The target is a DUF3892 domain-containing protein from Blastochloris viridis.

Target sequence: MAEYQVTHIRLSNGTTHQHITQLAIGGQWYTRQQVVDFIRSGHSFYTQVYGGSKTYLKVVDATPPYVQTFANNTPTDNLLSLPKAA

Starting antibody Fv, numbered sequentially along each chain: VH: QVQLQQPGAELVMPGASVKLSCKASGYSITSSASHWVKQRPGEGLEWIGEIVTMFDTINDNQKFKGKATLTVDKSSSTAYMQLSSLTSEDSAVYYCARRFLSEDGTSSGYYWGQGTSVTVSS VL: DIQMTQSPSSLSASLGGKVTITCKASQDIDNFVAWYQHKPGKGPRLLIHYTSLLQPGIPSRFSGSGSGRDYSFSISNLEPVDIATYYCLQSRKQRTFGAGTKLELK

Modelled complex:
Amino acid sequence: MAEYQVTHIRLSNGTTHQHITQLAIGGQWYTRQQVVDFIRSGHSFYTQVYGGSKTYLKVVDATPPYVQTFANNTPTDNLLSLPKAA
Amino acid sequence: QVQLQQPGAELVMPGASVKLSCKASGYSITSSASHWVKQRPGEGLEWIGEIVTMFDTINDNQKFKGKATLTVDKSSSTAYMQLSSLTSEDSAVYYCARRFLSEDGTSSGYYWGQGTSVTVSS
Amino acid sequence: DIQMTQSPSSLSASLGGKVTITCKASQDIDNFVAWYQHKPGKGPRLLIHYTSLLQPGIPSRFSGSGSGRDYSFSISNLEPVDIATYYCLQSRKQRTFGAGTKLELK
């Protein structure tokens, strides 16, 4: 299965993971809902900095669902620390 | 409303190839993925592969490498699977499925074709 | 490859009853399981994905549960339209189906 690297995020009306509304993959922008749907169907998305380890996204089951990176079943800020675009 | 169209039946000779189609009807939609499934007579479902058009990637079942080739024509909203070097083991019903995601990302769904029955005869 | 061992291979049940079908994966699949209904002459129909999430339009009498390697699918208040073969599918790795469960009504 292919794995997809997230490189940038967009936020709307806030600064937390719940406020990430779009994610950049392969130079194109995708909505949070698109990424959530793909994760739930078995596709993997990750962040990776400085040639380091991949940190994978999981869906957090909220209303609405959102995404966050996890390591060893512990949430991390790797996704929220990505470069942000307007 | 998305509807998928597959030809009902194909009768082909051993050693030949066949290209199966799966057309989404009448809509300016963005398909996020297309999937193919095989079912031999009296047997269960078997996953062949997936082409993820959103990311331009193919995820194949290793069993079907060299047998099945997946493509998509985005302009006609048609997914294709070509089966090569046909043998009696390839006689089966082949289902396509497509994940639909609206352009604004607010709706999604999975749609399945009714299947194409491929018969490889001697 | 991850093997999905689906049980039972067939079962009979009465209208209004409840049935449960199980799938055991050969390794932990982290809830990446879907359940499909397949009727002859029709395409498969996705009922549940990610263990327990019902697809839009699927009645709540269909349910799924499980974790790790062990997953279950249940239909309550059985109706004649539920006569079909049911399959689990894992998507943790290269997708594989269970062998299927043929449901008949008595």

All structures and binding changes described here are computational predictions, not experimental observations.

What happens when VL Phe32 to Asp is paired with VL Leu53 to Ile?

The pair is predicted to diminish binding, so the starting antibody remains the working design. Originally, VL Phe32 rests against target Gly42 and VL Leu53 against target Arg40. The mutant cannot be placed reliably on the target, and neither mutation can be blamed alone.

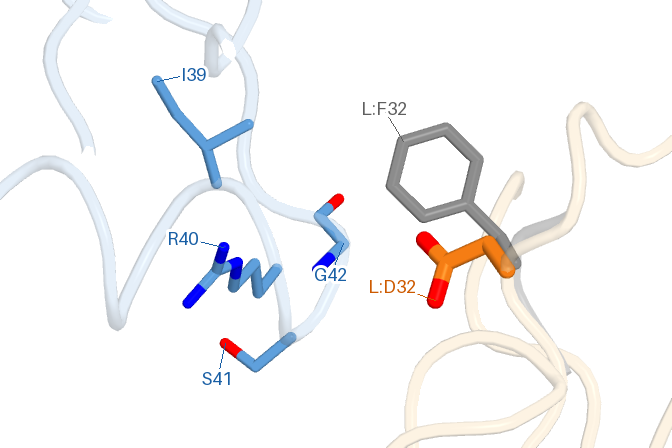
VL Phe32 to Asp is overlaid on the earlier pose, with the old side chain gray, the new one orange and target Ile39, Arg40, Ser41 and Gly42 blue. Only one of the repeated predictions is pictured each time, with dashes for its possible hydrogen bonds; the text counts only contacts that most of the models share.

How does VL Tyr50 to Lys fare?

The modelled interaction gets weaker, and the tyrosine stays. This CDR-L2 residue only grazes target Arg40. Lysine might repel that arginine, but the mutant's placement is too uncertain to tell.

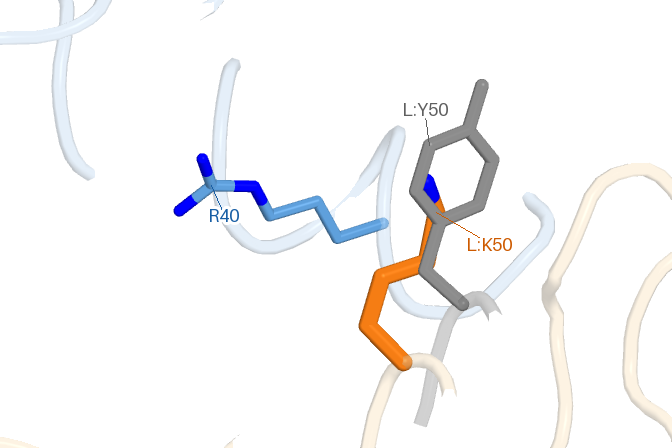
VL Tyr50 to Lys is shown beside target Arg40.

What about VL Leu53 to Gln with VL Arg95 to Tyr?

This mutant is expected to be a weaker binder and is dropped. It replaces both the leucine lying against target Arg40 and the CDR-L3 arginine that hydrogen-bonds to the backbone of target Ser41. No dependable structure shows which matters more.

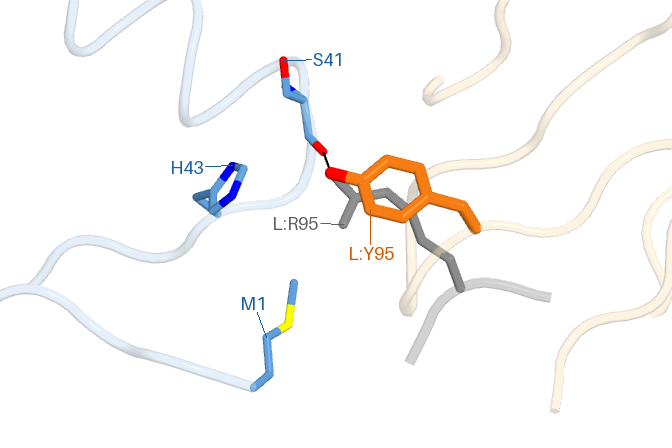
VL Arg95 to Tyr appears with target Met1, Ser41 and His43.

What does VH Arg99 to Phe do?

It is predicted to boost binding and enters the working design. In CDR-H3, the arginine touches target Phe38 and hydrogen-bonds to target Ser41. Phenylalanine lies against both and against target Asp37, suggesting that this helical patch suits a ring better than a charge.

Nearby, the VH Ser102 backbone gains a hydrogen bond to target Gln34, while VH Ser108 and Tyr110 settle against target Asp37 and Ser41, respectively. VH Ser32 loses contact with target Phe38, as does VH Met54 with target Gln34.

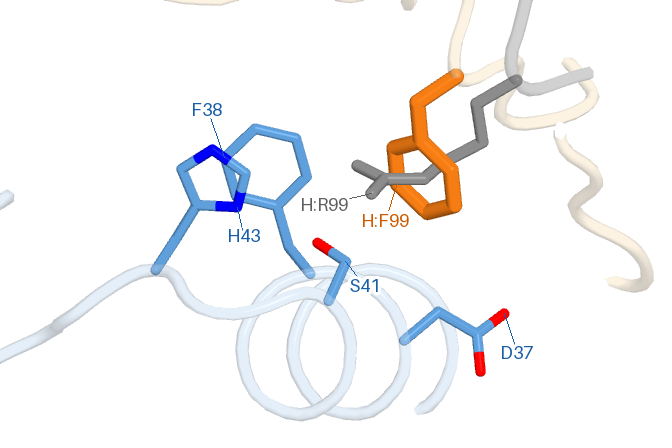
VH Arg99 to Phe is shown with target Asp37, Phe38, Ser41 and His43.

What follows from VH Ser102 to Gly?

The modelled interaction gets stronger, and glycine is kept. The hydrogen bond to target Gln34 survives because it uses the backbone, and neighboring VH Leu101 now reaches target Tyr30. Glycine's flexibility may let CDR-H3 fit more closely.

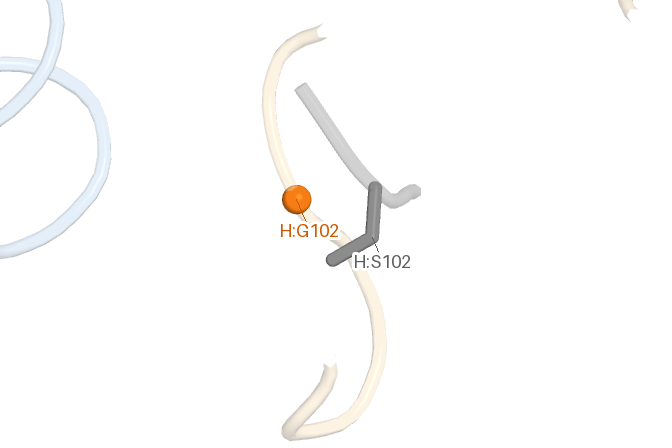
VH Ser102 to Gly is shown with no target residue close enough to draw.

How does VH Ser108 to Lys affect binding?

The result is a predicted loss, so serine stays. Its hydrogen bond to target Asp37 gives way to a salt bridge, but VH Gly102 loses its bond to target Gln34. Accommodating the long lysine may cost the loop more than the charge pair returns.

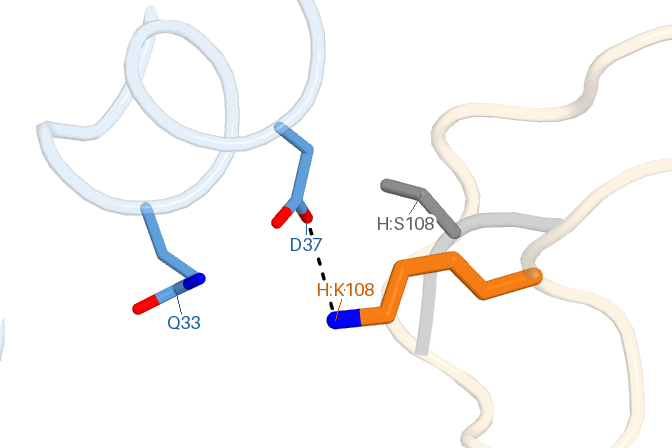
VH Ser108 to Lys appears beside target Gln33 and Asp37.

And VH Leu101 to Asn?

It is predicted to diminish binding sharply and is discarded. Leucine nestles against target Tyr30, Gln34 and Phe38. Asparagine adds a hydrogen bond to the target Gln34 backbone but leaves Tyr30, and the bond from VH Gly102 disappears. This largely aromatic patch seems to prefer a hydrophobic partner.

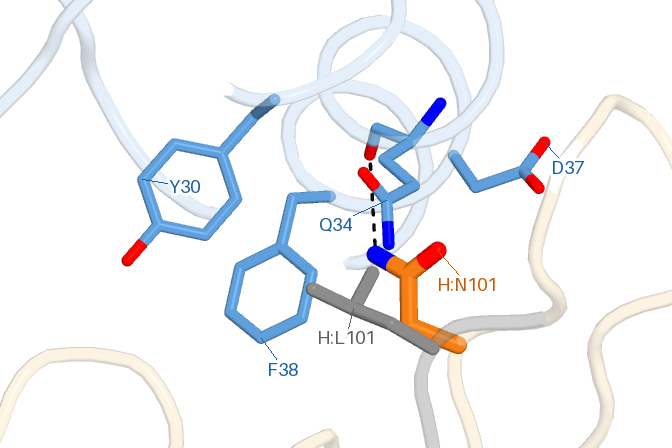
VH Leu101 to Asn is shown among target Tyr30, Gln34, Asp37 and Phe38.

What comes of combining VH Ser31 to Gln with VL Phe32 to Tyr?

The combination is predicted to be advantageous, and both mutations are carried forward. In CDR-H1, serine has no lasting contact, whereas the longer glutamine brushes target Gln28 and Tyr30. The VL tyrosine covers target Ile39, Arg40 and Gly42, as phenylalanine does by this stage. These small differences do not clearly explain the gain.

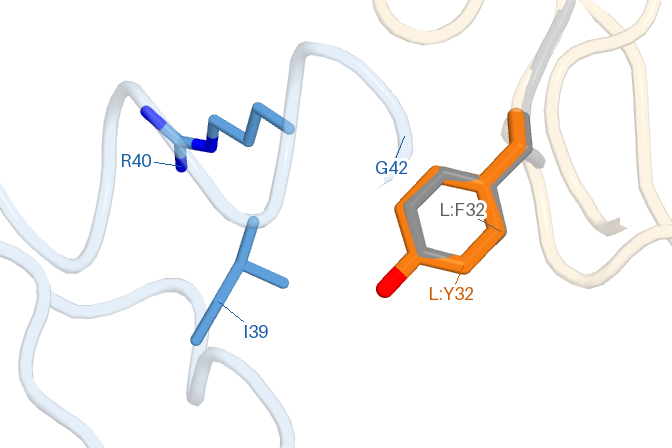
VL Phe32 to Tyr appears with target Ile39, Arg40 and Gly42.

What is the effect of VH Val52 to Gln?

The modelled interaction gets much weaker, so valine remains. It sits in CDR-H2 against target Phe38, where a longer, polar side chain plausibly fits poorly, though the mutant's own contacts are unresolved.

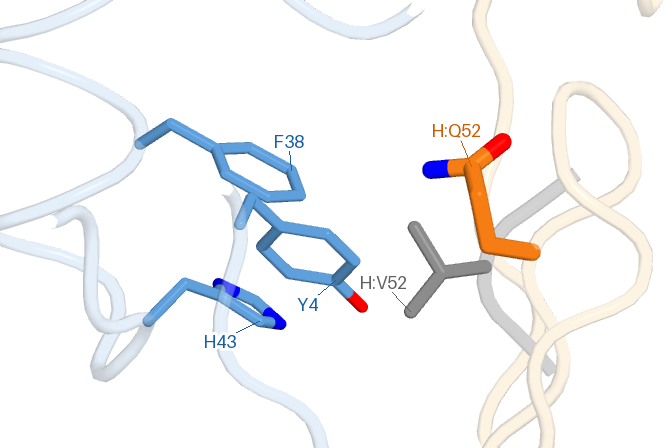
VH Val52 to Gln is overlaid on the earlier pose near target Tyr4, Phe38 and His43.

How do VH Phe55 to Glu and VL Ser91 to Leu perform together?

They bring a large predicted loss, and neither is kept. VH Phe55 lies in a hydrophobic cluster of target Tyr4, Ile25, Tyr30, Phe38 and Phe45, whereas glutamate touches only target Tyr4 and Gly26. The VL leucine presses on target Ser41, which serine only skims.

VH Val52 and Met54 pick up contacts in the cluster, while VH Thr57 loses its packing against target Tyr4 and VL Tyr32 leaves target Ile39. Trading the ring for a charge is the likelier cause, but that mutation is not tested alone.

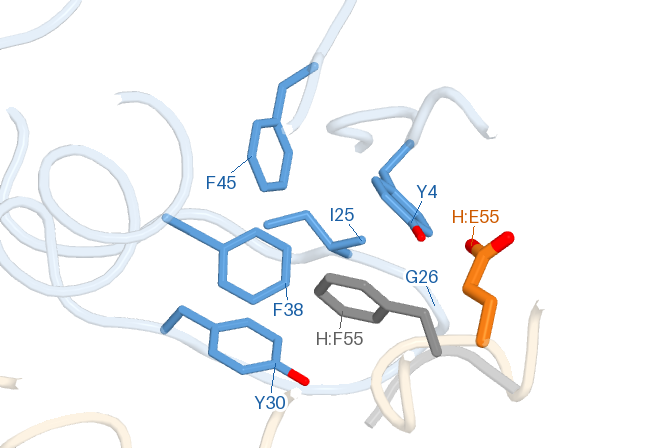
VH Phe55 to Glu is shown with target Tyr4, Ile25, Gly26, Tyr30, Phe38 and Phe45.

Where does VH Thr53 to Val lead?

It is predicted to be tolerated, with binding essentially unchanged, and the working design keeps threonine. Neither side chain makes steady contact with the target, which probably explains the indifference.

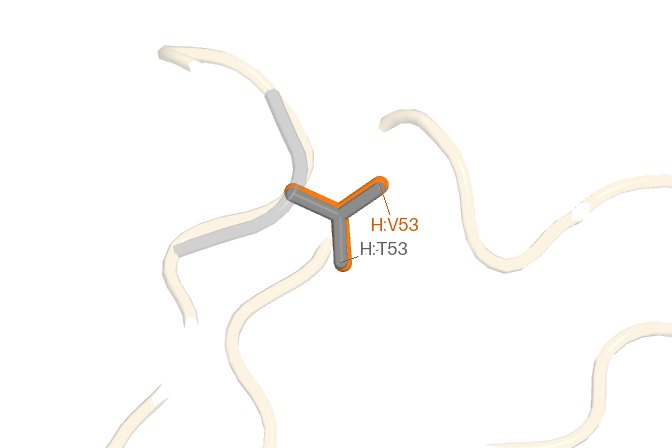
VH Thr53 to Val is shown with no target residue in drawing range.

What happens with VH Met54 to Pro plus VL Tyr50 to Phe?

The mutant is expected to be a stronger binder and becomes the working design. Methionine's contact with target Phe38 gives way to a hydrogen bond between the proline backbone and target Gln28, and VH Gln31 settles onto target Tyr30. The VL ring lies against target Arg40 with or without its hydroxyl. Proline may steady CDR-H2, although the two mutations' contributions cannot be separated.

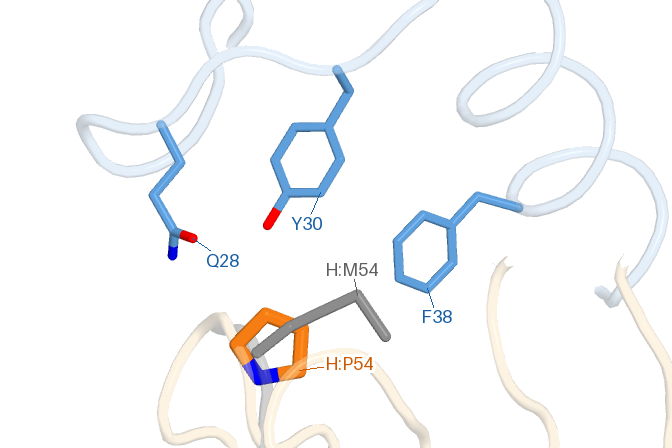
VH Met54 to Pro appears with target Gln28, Tyr30 and Phe38.

How does the design respond to VH Asn59 to Phe?

The mutation is predicted to be severely damaging and is rejected. Asparagine touches target Met1 and hydrogen-bonds to the backbone of target Ala2. Phenylalanine holds no steady contact, and VH Thr57 also loses target Ala2. The small amide appears to secure the target's N-terminus.

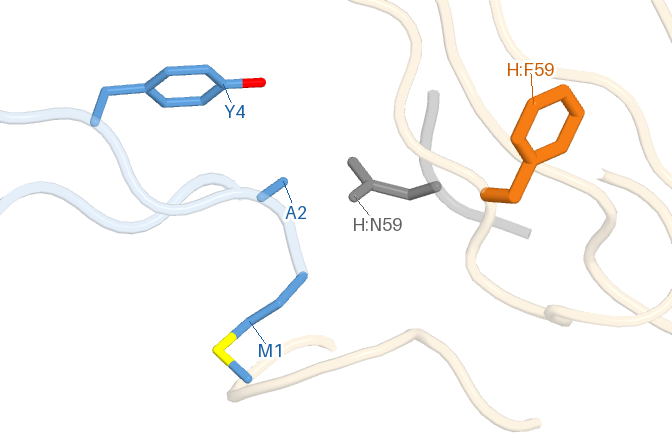
VH Asn59 to Phe is shown near target Met1, Ala2 and Tyr4.

What does VH Thr57 to Leu bring?

It brings a steep predicted loss, so threonine stays. Threonine fits against target Ala2 and Tyr4 and hydrogen-bonds to the latter. Leucine is bulkier and lacks a hydroxyl, a possible explanation that the mutant's uncertain placement cannot confirm.

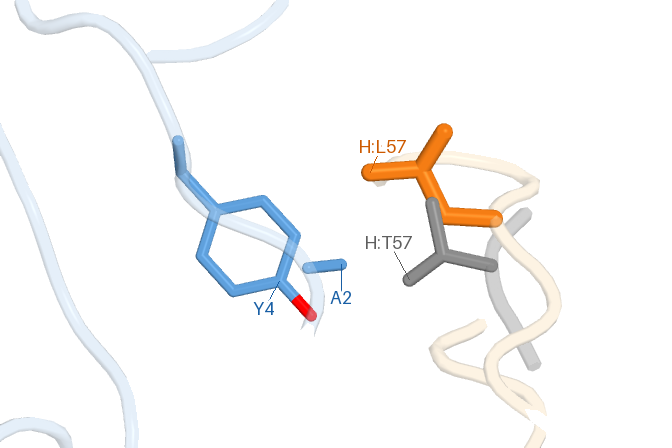
VH Thr57 to Leu appears beside target Ala2 and Tyr4.

What about VH Phe55 to Met together with VL Arg95 to Tyr?

This mutant is expected to be a much weaker binder and is set aside. It gives up the ring in the target's hydrophobic cluster and the arginine bonded to the target Ser41 backbone. Its binding arrangement is unclear, and either mutation or both could be responsible.

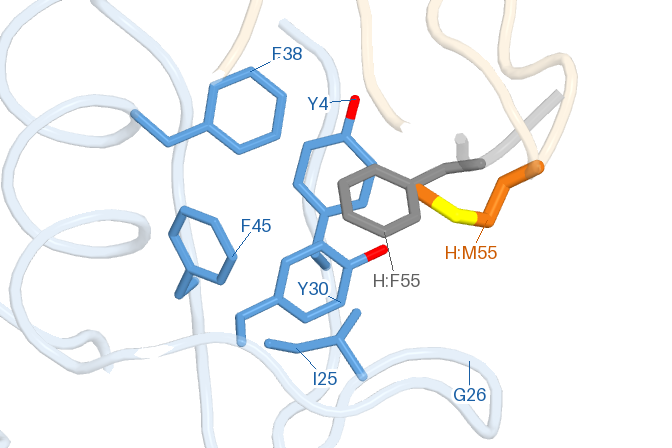
VH Phe55 to Met is shown with target Tyr4, Ile25, Gly26, Tyr30, Phe38 and Phe45.

Which design comes out best overall?

It carries VH Ser31 to Gln, Met54 to Pro, Arg99 to Phe and Ser102 to Gly, with VL Phe32 to Tyr and Tyr50 to Phe. It is predicted to bind far more strongly than the starting antibody, through a confidently modelled interface.

Final sequence: VH: QVQLQQPGAELVMPGASVKLSCKASGYSITQSASHWVKQRPGEGLEWIGEIVTPFDTINDNQKFKGKATLTVDKSSSTAYMQLSSLTSEDSAVYYCARFFLGEDGTSSGYYWGQGTSVTVSS VL: DIQMTQSPSSLSASLGGKVTITCKASQDIDNYVAWYQHKPGKGPRLLIHFTSLLQPGIPSRFSGSGSGRDYSFSISNLEPVDIATYYCLQSRKQRTFGAGTKLELK

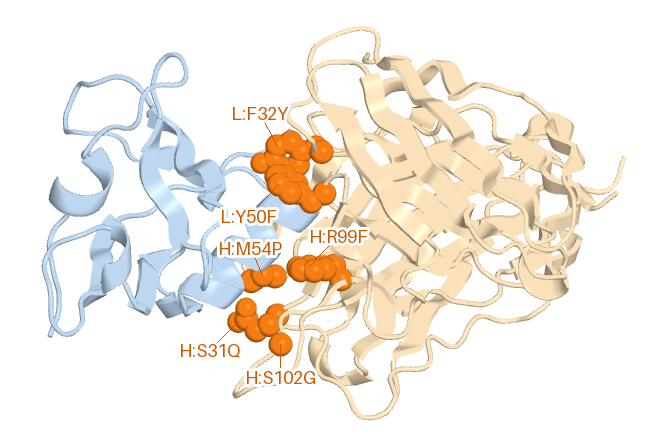
The final complex shows the target in pale blue, the binder in pale orange and the mutated side chains as orange spheres.

What does this target want from a binder?

The predictions favor hydrophobic coverage around target Tyr30 and Phe38, with rings at VH 55 and 99 and aliphatic side chains at VH 52 and 101. Small polar residues suit the surroundings: VH Thr57 and Asn59 at the target's N-terminus, and VH Ser108 at target Asp37. VH Pro54 and Gly102 supply backbone hydrogen bonds, while VH Gln31 bonds to target Gln28 and Tyr30.

Evidence for VL comes mostly from paired mutations, but favors rings at 32 and 50, Leu53 and Arg95, all facing the target stretch from Ile39 to Gly42. The predictions argue against polar or charged replacements in the hydrophobic center, bulky hydrophobic residues at VH 57 and 59, and lysine at VH 108 or VL 50.